# Designing a minibinder for a Dysgonomonas DUF4468 domain-containing protein

Target sequence: MGKILSLAIMICLSTNLFSQVQNQAEPVVGTWEGEEVFVEKIDSTESHISAAYIQLEPQVLADIDWLNYYPLDEQQSLRDDKNRFVLMWMSGSPTVKIGMDDRIVTFQGGEPWVLMAYMMGWTKYSLEHNYSADPVECTTAAVTNAVNFYNRNRKSLAKNKEVEKYAKMVKNDSLKKYISDVLSQPVAE

Starting binder: MTAREIIKEDFIRRARRSLRRKDFSPLEIIFAALFVYFSRRRGDDDDDDDIDDLVERIERYRRELSR

In silico complex, binder last:
């Protein structure tokens, strides 16, 4: 299986890559109660790195707005730089955890730009709404941004039937209900 | 060290760890694939040797998975 796997709720794997406060050598000094064990782990790594991610949130928002506003076929070197920065930030953010339900994110095999727009939409909504992690609201914002990005850049993107399905739901104001319905169902094993 | 440099180092460190362990999660595979795409879609070199090395290693790993 060499392709990117179909992603479902396994996106909640934030504990693997993004919570790398790890590598606490076992602290042993004053090991009563274990309180000192946790102090070393917390202070030396997580607060410093987390603070850097949080400090950059306004820049991430500004770059997402830039990436949404300017046409896909212009300023491509600058666009690539901003996409890399935003992507690195999203992969390690302590405040925003992007969800990708496989039943919703059906356009993964298409253009990478649309998938990036989905992630940017999730991130922007979360940052602007007090780090909301509400699955329905965040997913709706993410898909809406992907649709809007696709429509704005249609001439530069290959036709994508999955995105166009969602575009109809945006046009007739039924997207949020659809997402709510899907997310309310148990994920099949 | 600037905040941008800090998160860049954090990203590189986390990605190198996942490459050694061969334990990318599905979401990590997506981030890695997009990162490679945005780094190489024009075929140009980046002045950052750590990024160039990381992109090459990720791409090799992805090819190994497709076998």
């Amino acid at each position: 299986m060499g392709k990117i796997l179909s992603l479902a709720i396994m996106i909640c794997l934030s504990t693997n890559l993004f919570s790398q406060v790890q590598n606490q050598a076992e602290p042993v000094v004053g090991t009563w109660e274990g309180e000192e064990v946790f102090v070393e782990k917390i202070d030396s790594t997580e607060s410093h790195i987390s603070a850097a991610y949080i400090q950059l949130e306004p820049q991430v928002l500004a770059d997402i707005d830039w990436l949404n506003y300017y046409p896909l076929d212009e300023q491509q070197s600058l666009r690539d730089d901003k996409n890399r920065f935003v992507l690195m930030w999203m992969s390690g953010s302590p405040t925003v955890k992007i969800g990708m339900d496989d039943r919703i994110v059906t356009f993964q095999g298409g253009e990478p730009w649309v998938l990036m727009a989905y992630m940017m939409g999730w991130t922007k909504y979360s940052l602007e709404h007090n780090y909301s992690a509400d699955p329905v609201e965040c997913t709706t914002a993410a898909v809406t941004n992907a649709v809007n990005f696709y429509n704005r850049n249609r001439k530069s993107l290959a036709k994508n039937k999955e995105v166009e399905k969602y575009a109809k739901m945006v046009k007739n104001d039924s997207l949020k209900k659809y997402i709510s319905d899907v997310l309310s169902q148990p994920v099949a094993e | 060290m600037t905040a941008r440099e800090i998160i860049k180092e954090d990203f590189i460190r986390r990605a190198r760890r996942s490459l050694r362990r061969k334990d990318f999660s599905p979401l990590e595979i997506i981030f890695a694939a997009l990162f490679v795409y945005f780094s190489r879609r024009r075929g140009d070199d980046d002045d950052d040797d750590d990024i160039d090395d990381l992109v090459e290693r990720i791409e090799r790993y992805r090819r190994e998975l497709s076998r």

All structures and binding outcomes here are computed predictions, and none comes from an experiment.

## Step 1: E28L and F31L

Is a binder with E28L and F31L, both in helix 2, an improvement or a regression over its parent, the best design so far?

Prediction: A regression, so the parent stays.

Binder F31 lies against target L87, M90, S91 and M119. The smaller leucine keeps three of these but misses L87, while position 28 gives up a faint contact with target L17. Poorer filling of this largely nonpolar patch may be the cost, though either change could be responsible.

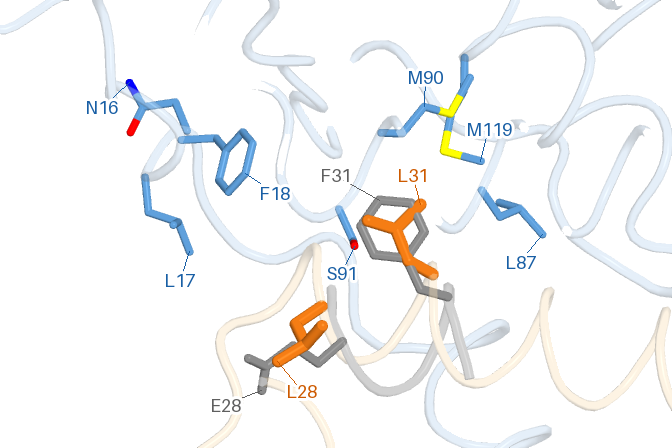
F31L and E28L near target L17, L87, M90, S91 and M119, with old side chains gray, new ones orange and target residues blue. In every panel, a dashed line is a polar contact in that particular model; a bond that most other predictions lack is treated as absent in the text.

## Step 2: R4Q and S66A

Suppose we introduce R4Q in helix 1 and S66A in helix 3. What happens to binding?

Prediction: Binding stays put, and so does the parent.

Glutamine rests against target L56 and F85 just as arginine does, suggesting that this contact needs no positive charge. Binder position 66 is free of the target either way.

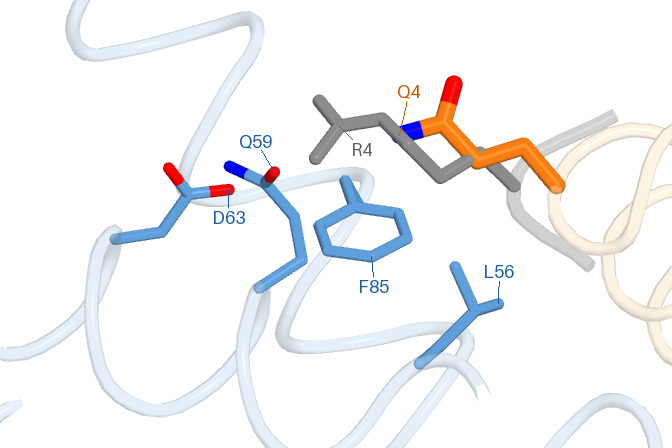
R4Q beside target L56 and F85.

## Step 3: D46Y and L65S

At a best estimate, do D46Y in the loop and L65S in helix 3 strengthen, weaken or preserve binding?

Prediction: They preserve it, by this estimate, and neither is kept.

Tyrosine reaches target R84, where aspartate has no lasting contact, and binder position 65 remains outside the interface. An added contact need not bring an added benefit.

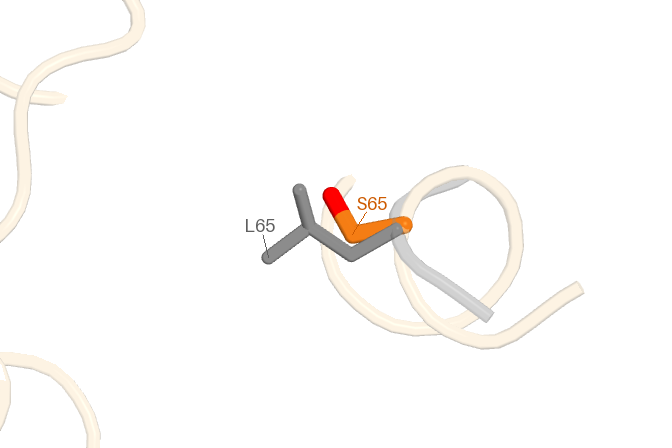
L65S, with the old binder laid onto the new pose and no target residue close enough to draw.

## Step 4: F38E and L65R

With F38E in helix 2 and L65R in helix 3, would the binder hold the target more firmly?

Prediction: No, far less firmly. Both are dropped.

Binder F38 nestles against target N83, W113 and M116, and its backbone hydrogen-bonds to target R84. Glutamate only grazes R84, and the binder adopts a different pose. Since position 65 touches nothing before or after, the likelier cause is the exchange of an aromatic ring for a charge beside nonpolar side chains.

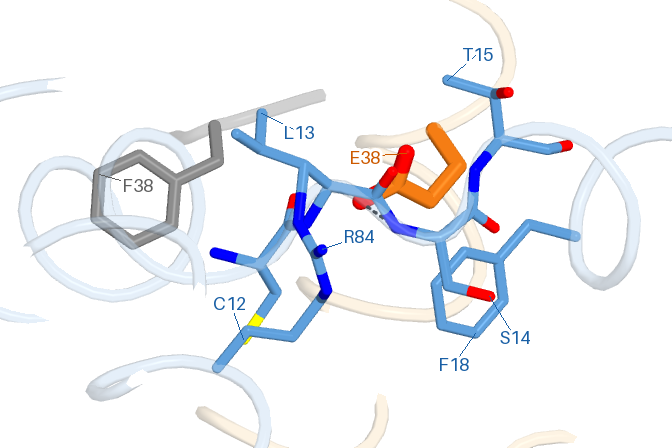
F38E near target R84 and F18, with the old binder laid onto the new pose.

## Step 5: A33V and F38R

How do A33V and F38R, both in helix 2, alter recognition of the target?

Prediction: Recognition worsens, and the parent stands.

Binder position 33 trades target I4 for P112, and arginine at 38 finds no stable partner. As the binder resettles, its L27 takes over target M90, S91 and M119 from its F31. A positive charge seems a poor substitute for the ring too, although A33V may contribute.

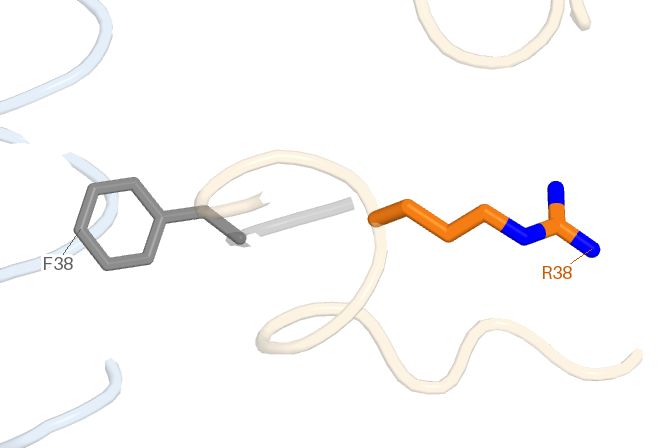
F38R, with the old binder laid onto the new pose and no target residue near enough to show.

## Step 6: R4Y and F38R

Is R4Y in helix 1, together with F38R in helix 2, an improvement or a regression?

Prediction: A regression, so neither carries forward.

Tyrosine keeps target F85 and exchanges L56 for M88. Arginine at binder position 38 leans on target D80, away from W113 and M116. Three variants lacking F38, each with a different second change, now fare worse, which points to the ring as important.

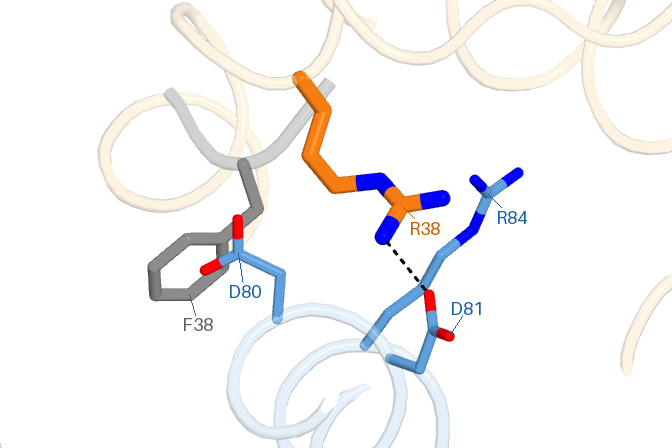
F38R near target D80, D81 and R84, with the old binder laid onto the new pose.

## Step 7: R17E and D45P

What happens to binding if we make R17E in helix 1 and D45P in the loop?

Prediction: Binding holds level, and the parent remains.

Binder R17 only brushes target Q20, and glutamate loses even that. Position 45 has no lasting partner as aspartate or proline. These peripheral sites appear to tolerate a charge reversal and a stiffer loop.

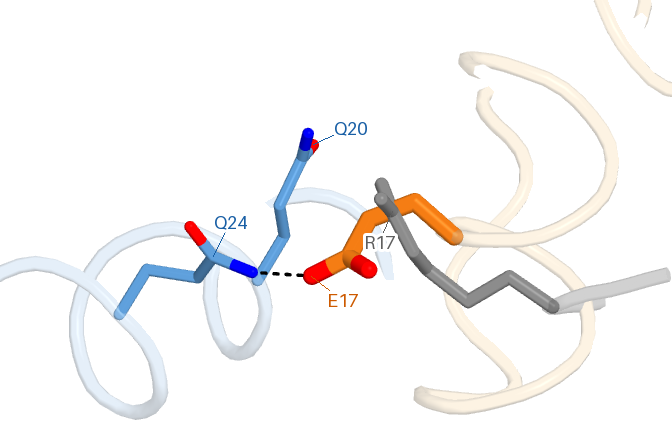
R17E near target Q20 and Q24.

## Step 8: F31I and D47I

Would you expect F31I in helix 2 and D47I in the loop to strengthen, weaken or preserve binding?

Prediction: They strengthen it, and this design becomes the parent.

Unlike leucine in step 1, isoleucine at 31 retains target L87 along with M90, S91 and M119, perhaps because its branch lies closer to the backbone. Binder position 47 sheds a negative charge and now skims target R84. In the adjusted pose, binder L34 reaches target M116 and binder F38 reaches target L87. Closer nonpolar packing may explain the gain, but neither change is tested alone.

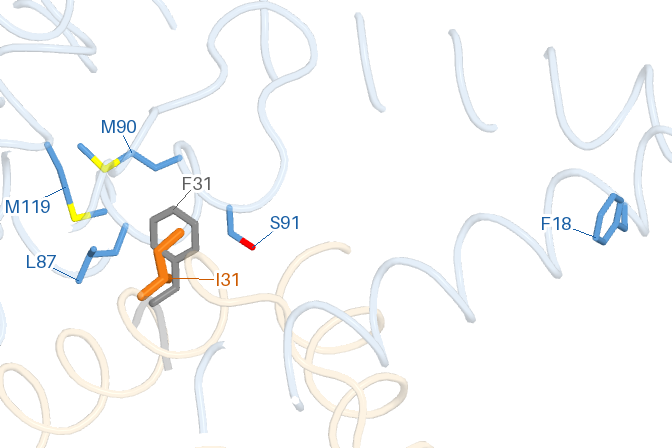
F31I among target F18, L87, M90, S91 and M119.

## Step 9: D10N and R14F

Would D10N and R14F, both in helix 1, give a firmer hold?

Prediction: No, a looser one. The parent is retained.

Asparagine keeps the hydrogen bond to target Y53 but no longer nestles against it or I49. Binder R14 hydrogen-bonds to target Y53 and to the side chain and backbone of S91. Phenylalanine cannot make those bonds and loses contact. The combined losses around Y53 may be what hurts.

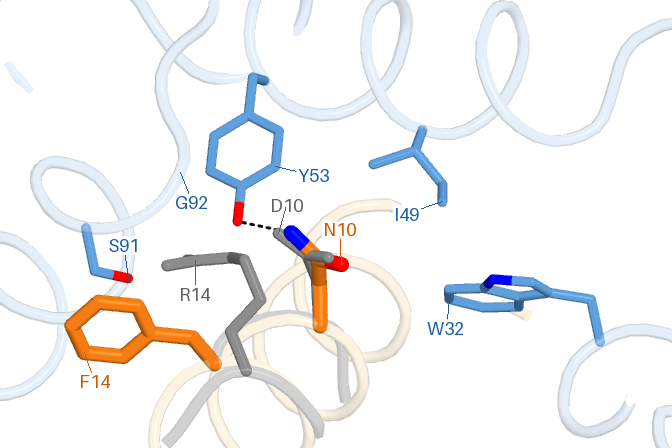
D10N and R14F near target I49, Y53 and S91, with the old binder laid onto the new pose.

## Step 10: F35I and Y37G

How does recognition respond to F35I and Y37G in helix 2?

Prediction: It worsens greatly, and both are discarded.

Binder F35 spans target R84, L87 and M88, whereas isoleucine reaches only L87. Binder Y37 covers target P112 and W113 and hydrogen-bonds to the latter, all of which glycine forfeits. Removing two rings probably strips away much of the packing, and glycine may also destabilize the helix.

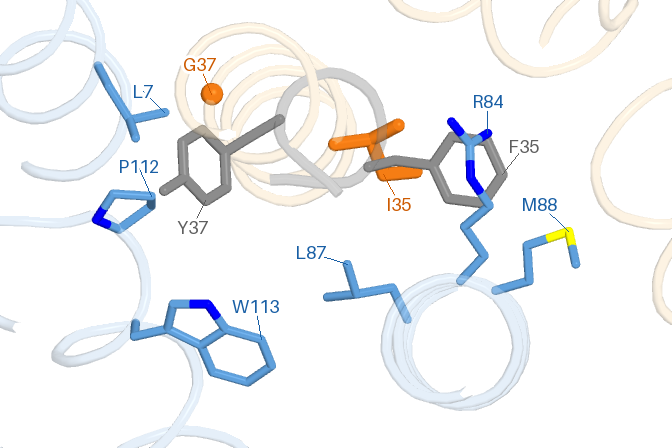
F35I and Y37G beside target R84, L87, M88, P112 and W113.

## Step 11: R41F and I47V

Do R41F in helix 2 and I47V in the loop amount to an improvement or a regression?

Prediction: A regression, leaving the parent in place.

Binder R41 forms a salt bridge with target D80, hydrogen-bonds to Q76 and lies against W113. Phenylalanine sits by target Q76, S77 and D80 and makes backbone hydrogen bonds, but cannot pair charges. Valine loses the light touch on target R84, and binder D46 comes close to the like-charged target D81. Less favorable electrostatics is a plausible explanation.

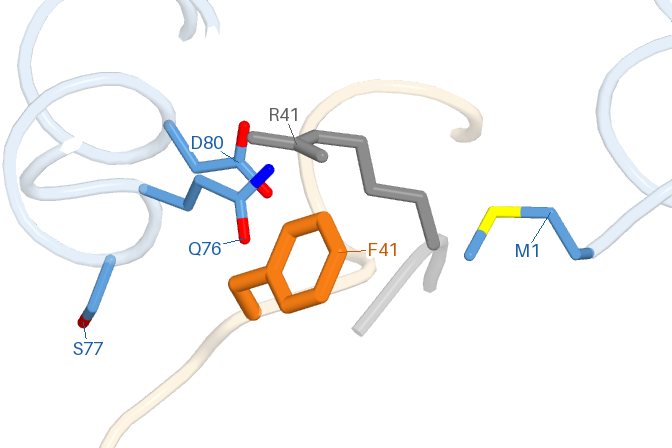
R41F near target Q76, S77 and D80, with the old binder laid onto the new pose.

## Step 12: F11I and R42Q

Say we introduce F11I in helix 1 and R42Q in helix 2. Where does binding go?

Prediction: Binding decreases, so we keep the parent.

Isoleucine still meets target M88 and S91. Glutamine leaves target S77 but gains hydrogen bonds to Q76 and D80. These local contacts hardly explain the decline. The cause may lie along helix 1, where binder I7 loses target F85 and binder R14 loses hydrogen bonds to target Y53 and the S91 backbone.

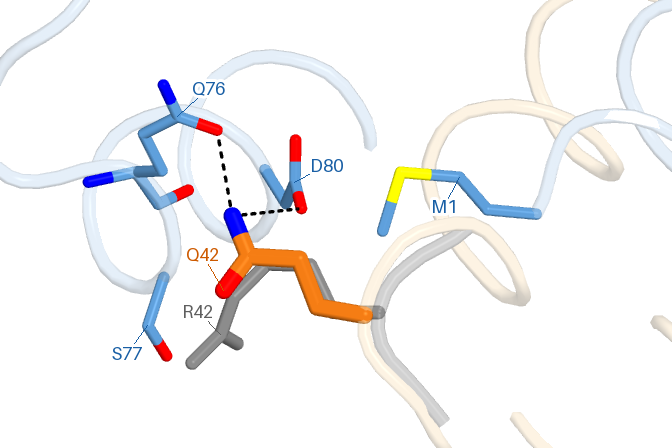
R42Q near target Q76, S77 and D80, with the old binder laid onto the new pose.

## Step 13: R4Q and R62L

What is your best estimate for R4Q in helix 1 with R62L in helix 3: stronger, weaker or preserved binding?

Prediction: Stronger, by this estimate. Both changes pass into the new parent.

Glutamine keeps target L56 but lets go of F85. Binder R62 has no regular partner, whereas leucine settles against target A8 and C12, small side chains suited to a nonpolar neighbor. Binder S39 also gains a hydrogen bond to target R84, while binder Y37 loses its bond to target W113. Because R4Q with S66A is neutral in step 2, R62L is the likelier contributor, though the parents differ and nothing isolates it.

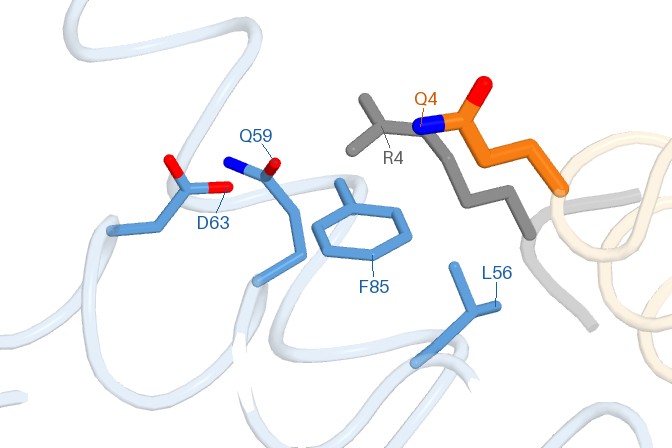
R4Q near target L56 and F85.

## Step 14: R14L and I29F

Given R14L in helix 1 and I29F in helix 2, would the binder grip more firmly?

Prediction: No, about as firmly as before. Neither is adopted.

Leucine abandons the hydrogen bonds to target Y53 and S91, while phenylalanine brings binder position 29 into contact with target A8. New packing may offset the loss, or R14 may matter less than its bonds suggest. Step 9 therefore cannot be blamed on losing R14 alone.

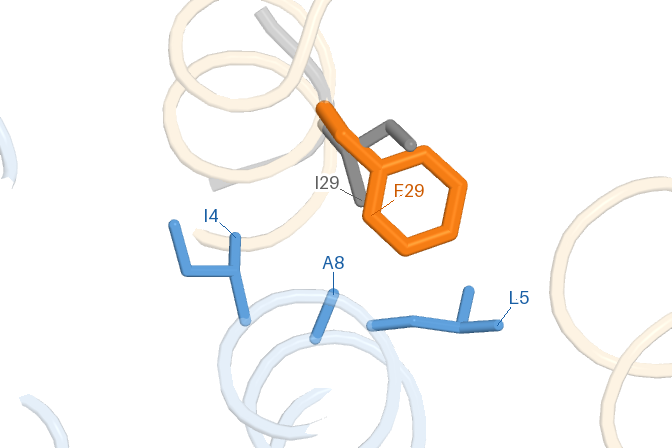
I29F near target I4, L5 and A8, with the old binder laid onto the new pose.

## Step 15: R42K and S66A

What do R42K in helix 2 and S66A in helix 3 do to recognition?

Prediction: Recognition is unchanged, as is the parent.

Binder R42 now lies against target D80, D81 and R84, forming a salt bridge with D81. Lysine merely grazes target Q76, and alanine at 66 picks up target I9. The salt bridge may be worth little overall, since it places arginine beside the positive R84.

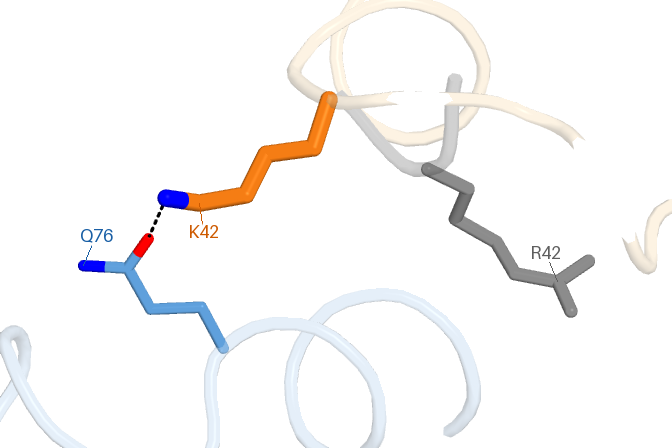
R42K near target Q76, with the old binder laid onto the new pose.

## Step 16: R63F and S66Y

Is the variant with R63F and S66Y, both in helix 3, an improvement or a regression?

Prediction: Neither. It performs on par, and the parent stays.

Neither binder position makes lasting contact with the target before or after. Aromatic rings seem to add little without a surface to rest on.

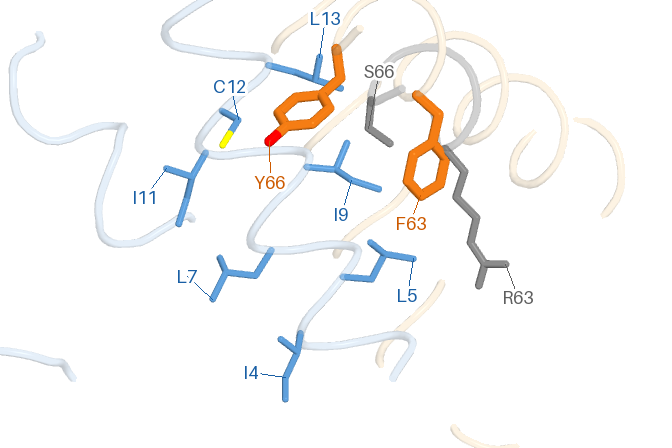
S66Y and R63F near target I4, L5, I9 and C12.

## What the target wants from a binder

The best design comes from step 13 and carries R4Q, F31I, D47I and R62L. It is predicted to bind far better than the starting binder, with a confidently modelled interface.

Final binder: MTAQEIIKEDFIRRARRSLRRKDFSPLEIIIAALFVYFSRRRGDDDIDDDIDDLVERIERYLRELSR

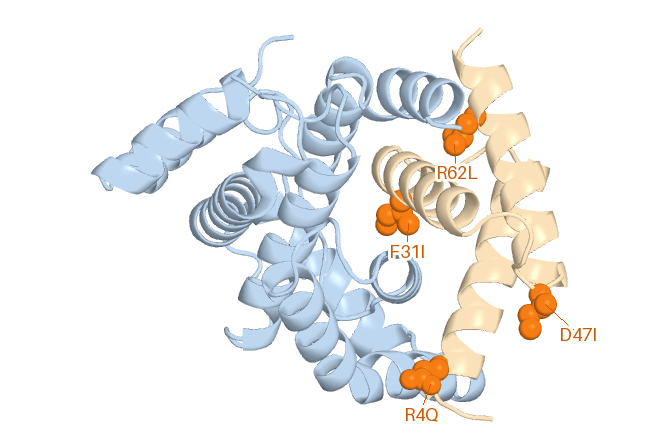
The final complex, with the target pale blue, the binder pale orange and side chains that differ from the start as orange spheres.

The predictions favor a nonpolar, aromatic face on binder helix 2. I31 meets target L87, M90 and M119, F35 covers R84, L87 and M88, Y37 covers P112 and W113, and F38 contacts L87, W113 and M116. At the polar end of this helix, they favor binder R41 paired with target D80.

On helix 1, the favored design sets binder I7 against target L56, F85 and W89, binder F11 against target M88, and binder D10 against target Y53. Binder R14 adds hydrogen bonds but appears replaceable in some settings. On helix 3, a nonpolar L62 against target A8 and C12 looks useful, whereas positions 63, 65 and 66 show no clear preference.

With the caveat that every change comes paired with another, the predictions argue against a charge at binder position 38, against removing the rings at 35 and 37 together, and against giving up the salt bridge at 41.